Our target was a eukaryotic CMP/dCMP-type deaminase domain-containing protein.

Target sequence: MSKLFATDQNLGGMTSQPEPSASSSNLHLHYLRQAFDLARKSPPKPTNYRVGALLVDSKSDTILATGYTLECEGNTHAEQSCLIKLAEKHGVPEDQLGQFLPEGTVLYTTVEPCFKRLSGNIPCVERILRLGTSIKTVYVGVKEPGKFVGANTGRKQLEDAGIEVVLVEGLEREILEVATAGHKKA

Starting binder: MPSFFASLIEKFMKKKISFDELAKLVKENGSKKERKQVFDRLVDIFSMHPEIYSRSYGDEDLKKVFLKD

Co-folded model of the target and the binder:
Amino acid sequence: MSKLFATDQNLGGMTSQPEPSASSSNLHLHYLRQAFDLARKSPPKPTNYRVGALLVDSKSDTILATGYTLECEGNTHAEQSCLIKLAEKHGVPEDQLGQFLPEGTVLYTTVEPCFKRLSGNIPCVERILRLGTSIKTVYVGVKEPGKFVGANTGRKQLEDAGIEVVLVEGLEREILEVATAGHKKA
Amino acid sequence: MPSFFASLIEKFMKKKISFDELAKLVKENGSKKERKQVFDRLVDIFSMHPEIYSRSYGDEDLKKVFLKD
Repeated sequence: MSKLFATDQNLGGMTSQPEPSASSSNLHLHYLRQAFDLARKSPPKPTNYRVGALLVDSKSDTILATGYTLECEGNTHAEQSCLIKLAEKHGVPEDQLGQFLPEGTVLYTTVEPCFKRLSGNIPCVERILRLGTSIKTVYVGVKEPGKFVGANTGRKQLEDAGIEVVLVEGLEREILEVATAGHKKA
Repeated sequence: MPSFFASLIEKFMKKKISFDELAKLVKENGSKKERKQVFDRLVDIFSMHPEIYSRSYGDEDLKKVFLKD
């Protein structure tokens, strides 16, 4: 994995302190760009969003899983593909994956996780919540574009459970162009 | 498409009824052909207005609601 983050150490303190990040926005944007590249692998469809996602161990700077929309069987979202693949790697059902996630596990997704799916499939917000607090932070490149189900319902659910949701600015236009590439042009 | 279903779609677009209510009324009152007409129209609308509609409304999700038993 290419290491692109920069870290300034806090030198000369009287006690050991957690290593401060010198430019965490650069690191998050770096990972979000990788998730964006994954989104481009998703086949375009008339109403589906082409989304990419990464699970990352932020303490070791290690990518744990990658995913993109429709990568796995069953009309899978990118976040779901990450969880399915990692659970298979550990030989456990998806809902037991949390105990295998490193303490610093975070999720990057180009578009905010869905909190409802009309098909009845478990939405990605619920899949994340079923892992308890094993995923500490969800970094998103673009807010959920829908307005019929109430703004930030999924975000509030995650935050109420102690999971931080963070918007990573800088790629919004590019993410939306790819995500909606299969949609009709007015 | 009969004007009844077109009116339901318009009400949904104006947030006067929910998606679940739209789906219920279409299933209760629509033939298989009419349900397909509603499906085709919603795909067209959602495809042209992604900024309004969420990831919840993907193609396979709509098919499951309107075109499956």

Every structure and every effect on binding here was computed, not measured.

## Variant 1: S47L+D61T

Let's begin with binder S47, which hydrogen-bonded to the backbone of target P46 and K184, and binder D61, which bonded to target N75, S119 and R117. S47L+D61T was a poorer predicted binder. No reliable complex emerged, so we can only suspect that leucine crowded its site or that threonine sacrificed the R117 salt bridge.

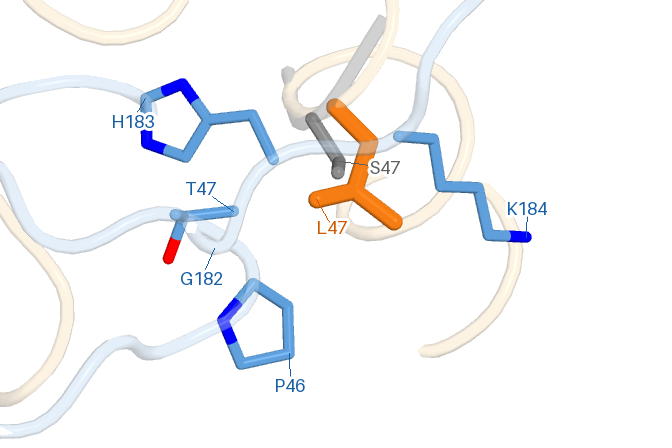
S47L overlaid on the incumbent's pose, with the old side chain gray, the new one orange, and target residues including P46 and K184 blue. Dashes in these pictures mark polar contacts in a single prediction; the text follows the consensus of the predictions, so the two can differ.

## Variant 2: K14N+D61E

Binder K14 had no lasting target contact, while D61 paired with target R117. K14N+D61E left predicted binding about the same and was not kept. Glutamate preserved the salt bridge and the bonds to target N75 and S119, suggesting that either acid fitted.

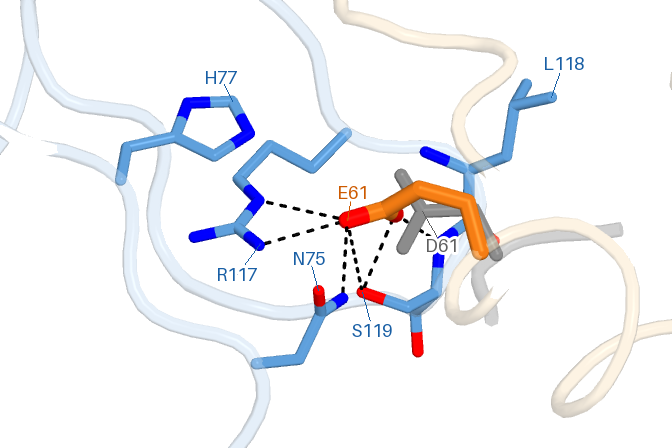
D61E beside target N75, R117 and S119.

## Variant 3: P50S+E60D

Binder P50 touched target Y49, T180 and H183, and E60 rested against target N75. P50S+E60D was expected neither to help nor to hurt, so the incumbent stayed. Serine hydrogen-bonded to H183, perhaps offsetting the lost proline contacts, and aspartate still reached N75.

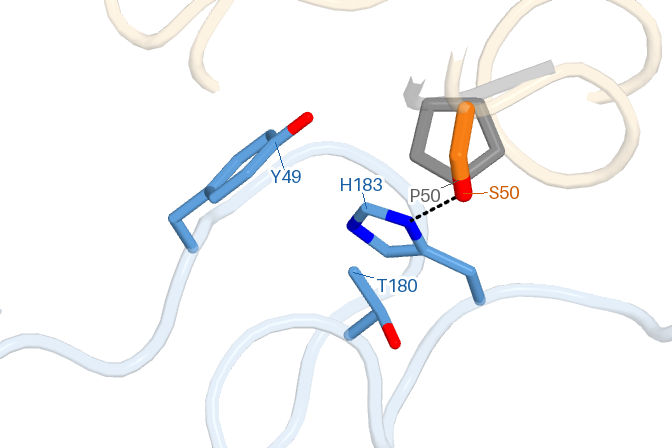
P50S near target Y49, T180 and H183.

## Variant 4: R55K+S56A

Now consider the binder's loop. R55 nestled among target Y49, V51 and H77, paired with E79 and bonded to the V111 and E112 backbone. Binder S56 bonded to target K116's backbone. R55K+S56A was predicted to destabilize the complex. Its placement was uncertain, but lysine offers fewer hydrogen-bond donors than arginine, and alanine has no hydroxyl; either loss might have mattered.

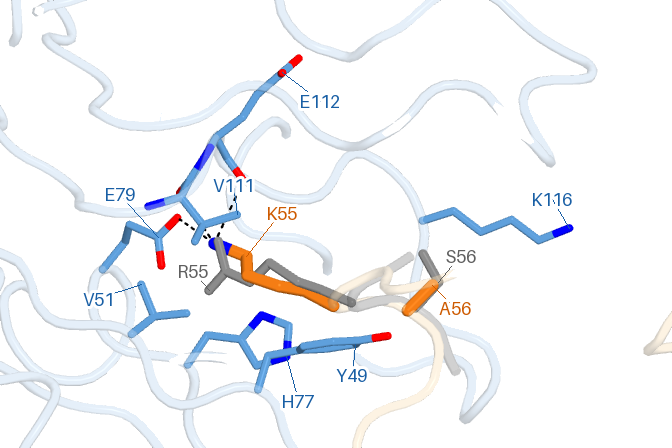
R55K+S56A with target E79, V111, E112 and K116.

## Variant 5: I52R+Y53F+R55H

Binder I52 and Y53 leaned on target F148, while R55 reached target E79. Together, I52R+Y53F+R55H was expected to hurt. There was no trustworthy geometry to inspect. Histidine, shorter and mostly neutral, plausibly missed E79, although the other mutations could have contributed.

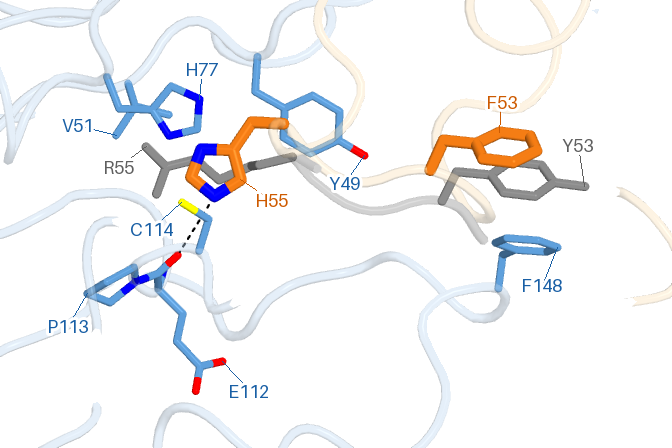
R55H and Y53F among target Y49, H77 and F148.

## Variant 6: S47F+R55L+D61E

These three binder positions had polar links to target K184, E79 and R117, respectively. S47F+R55L+D61E made a poorer predicted binder, with no dependable docking arrangement. Because D61E had been tolerated earlier, suspicion fell on phenylalanine's bulk and leucine's lack of charge.

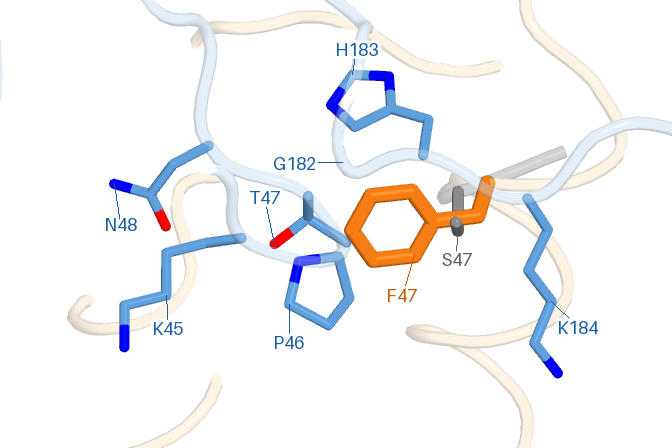
S47F superimposed on the incumbent's pose, near target P46, H183 and K184.

## Variant 7: R55Y+E60M

R55Y+E60M replaced the binder arginine paired with target E79 and the glutamate lying against target N75. It was predicted to destabilize the complex, and its contacts could not be assigned reliably. A rigid, neutral tyrosine probably suited the acidic pocket poorly.

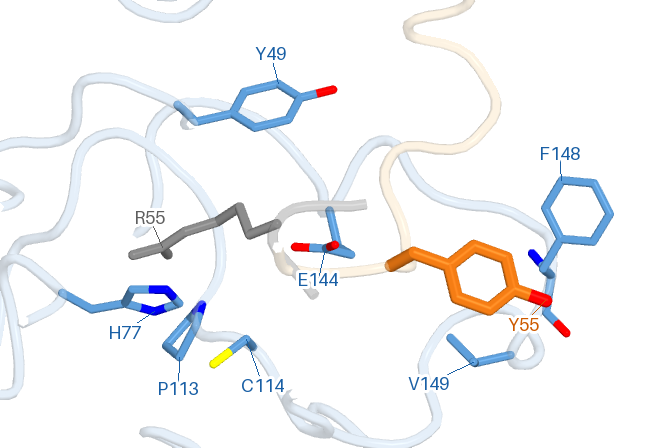
R55Y placed on the incumbent's pose, with target Y49, H77 and E144.

## Variant 8: Y53F+S56T

Binder Y53 touched target F148 and made a backbone bond to Y49; binder S56 bonded to target K116's backbone. Y53F+S56T was a better predicted binder and became the incumbent. Those contacts survived, and F53 added a backbone bond to target G146. Threonine also settled against target K116 and L118. Its extra methyl may have improved packing while the hydroxyl kept its job, though neither mutation was tested alone.

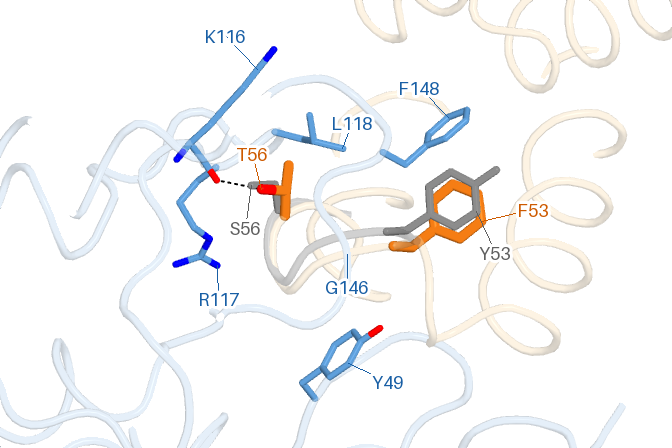
Y53F+S56T with target Y49, K116, L118, G146 and F148.

## Variant 9: S47Y+D59N

In the new incumbent, S47 sat against target P46 and K184, and D59 hydrogen-bonded to target T47 and N48. S47Y+D59N was expected to hurt badly. No convincing binding mode remained. Crowding at binder position 47 again seemed plausible, but losing the charge at 59 could also have mattered.

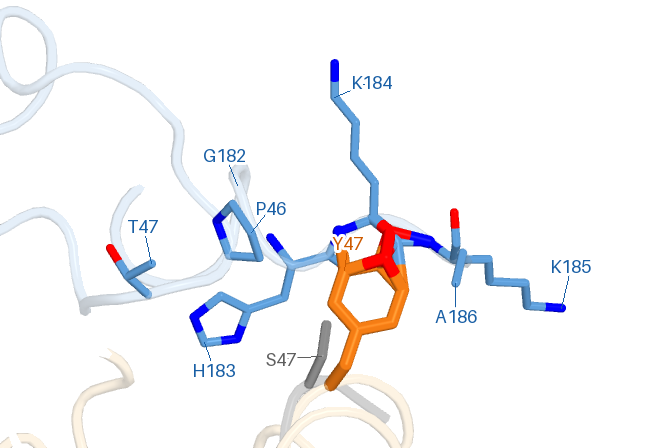
S47Y beside target P46, H183 and K184.

## Variant 10: F19M+S47N

Binder F19 lay against target L118, and S47 bonded to the backbone of target P46 and K184. F19M+S47N was a far poorer predicted binder. With its position unresolved, we can only infer that even polar asparagine was too large, or that methionine replaced the aromatic ring poorly.

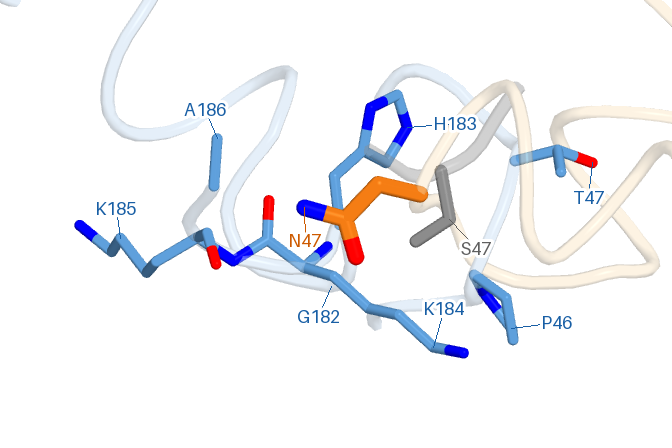
S47N overlaid on the incumbent's pose, near target P46, T47 and K184.

## Variant 11: F39Y+I52E+G58D

Binder F39 had no persistent target contact, I52 shared a backbone bond with target F148, and G58 only grazed target T47 and N48. F39Y+I52E+G58D was predicted to stabilize the complex, and all three mutations were carried forward.

D58 hydrogen-bonded to target N75 and H77 and formed a salt bridge with R117. Binder E52 paired with target K147, while Y39 stayed out of contact. The added polar links apparently outweighed some bonds lost between binder D59 and target T47, though the credit could not be divided.

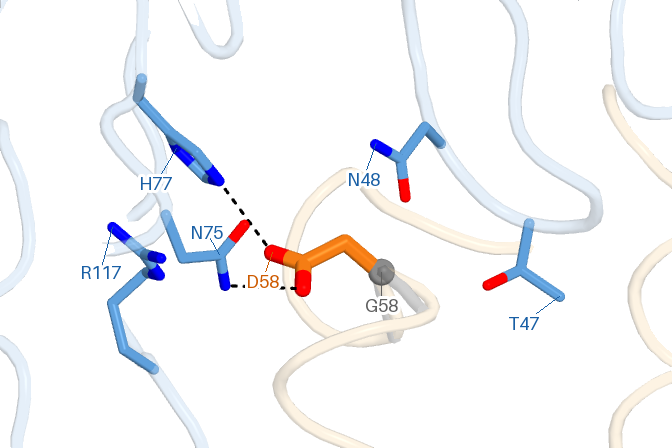
G58D among target N48, N75, H77 and R117.

## Variant 12: D20E+E52N

Binder D20 and E52 formed salt bridges with target K116 and K147, respectively. D20E+E52N was expected to help, and it became the incumbent. E20 kept its bridge, while N52 hydrogen-bonded to K147 and touched target F148. Binder F46 also gained packing against F148, and F53 against target Y49 and T180, although a few contacts disappeared elsewhere. Snugger aromatic packing may have explained the gain, as might the longer acid's reach.

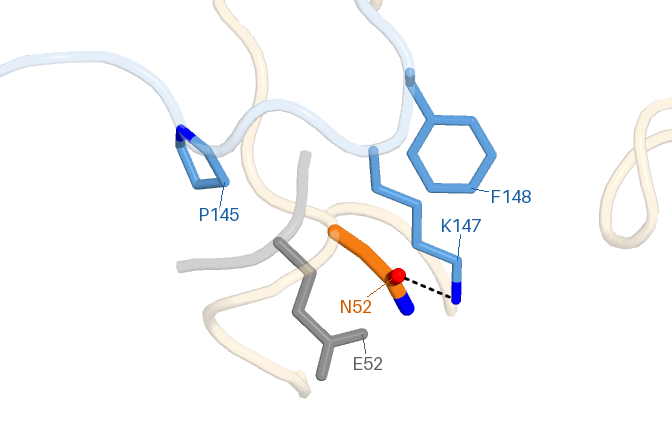
E52N beside target P145, K147 and F148.

## Variant 13: R55Q+T56A

Binder R55 still paired with target E79, and T56 touched target K116 and L118. R55Q+T56A was predicted to destabilize the complex greatly. Glutamine stayed in the pocket but lost the salt bridge and the bond to target V111's backbone. Alanine lost the hydrogen bond to K116, and a new backbone bond to L118 apparently could not compensate.

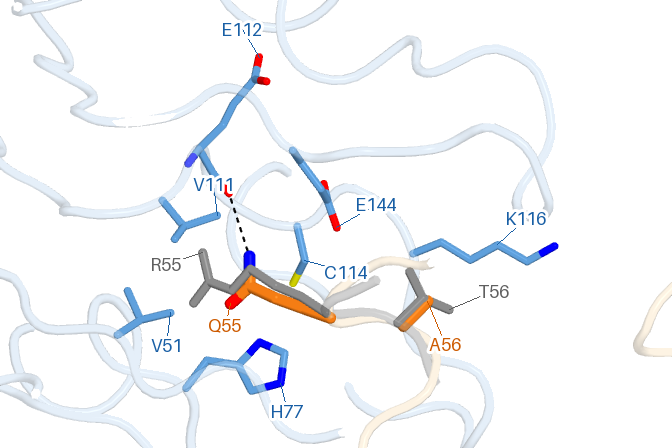
R55Q+T56A with target H77, V111, E112 and K116.

## Variant 14: R55K+K64A

Here the binder's pocket arginine changed along with K64, which bonded to target S119's backbone. R55K+K64A was a much poorer predicted binder. Lysine kept the links to target E79, V111 and E112 but lost contact with E144, and alanine touched S119 without hydrogen-bonding. Notice that positive charge alone may have been insufficient at position 55, although K64A clouded that reading.

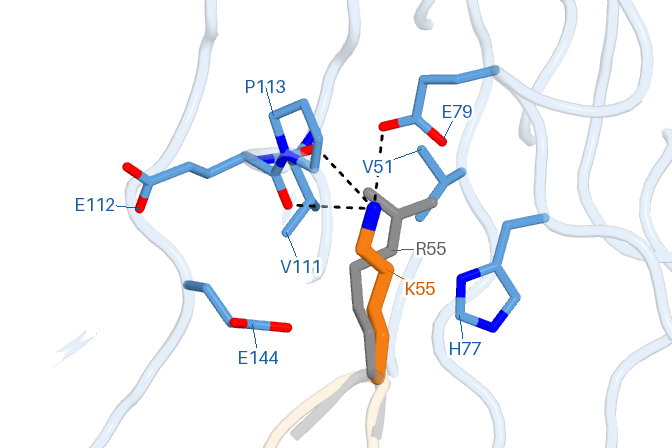
R55K among target E79, V111, E112 and E144.

## Variant 15: N52E+F66L

Binder N52 touched target K147 and F148, whereas F66 had no regular target partner. N52E+F66L was expected to hurt and was dropped. Glutamate regained the K147 salt bridge, but binder D44 and S47 lost bonds to target K184, and binder F46 left F148. Those losses may have outweighed the bridge, or F66L may have disturbed the binder's own fold.

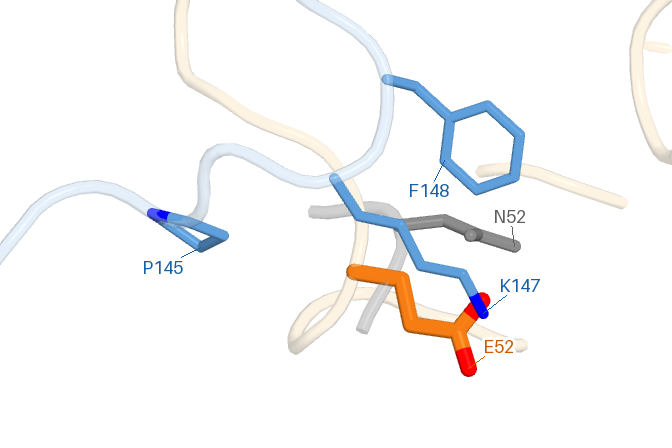
N52E near target P145, K147 and F148.

## What the predictions favored

The best design was variant 12, a far better predicted binder than the start, carrying D20E+F39Y+I52N+Y53F+S56T+G58D.

Final binder: MPSFFASLIEKFMKKKISFEELAKLVKENGSKKERKQVYDRLVDIFSMHPENFSRTYDDEDLKKVFLKD

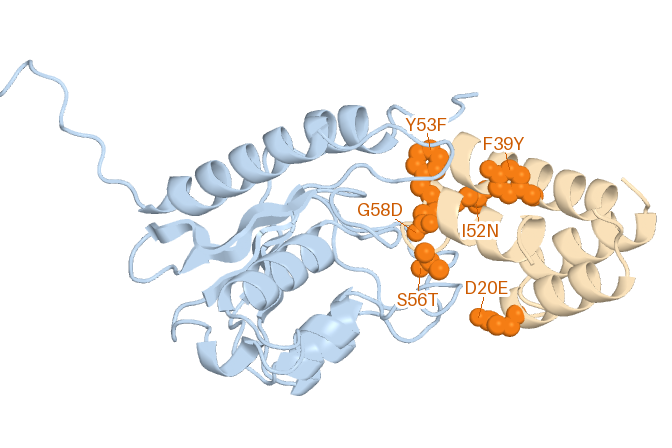
The final complex, with the target pale blue, the binder pale orange and side chains changed from the start as orange spheres.

So what did this target want? Mutations always came in groups, so these lessons were inferences. Above all, the predictions favored arginine at binder position 55, reaching target E79 and the nearby backbone. Around it, they favored asparagine at 52 beside target K147, phenylalanine at 53 against target Y49, and threonine at 56 against target K116 and L118.

Acids suited binder positions 58 and 61, facing target R117, and position 20, facing target K116. Binder F12 and F46 supplied hydrophobic cover for target F148, as binder F19 did for target L118.

The changes to avoid were replacing binder R55 and enlarging binder S47, the small polar residue against target K184. Every variant that did either was a poorer predicted binder.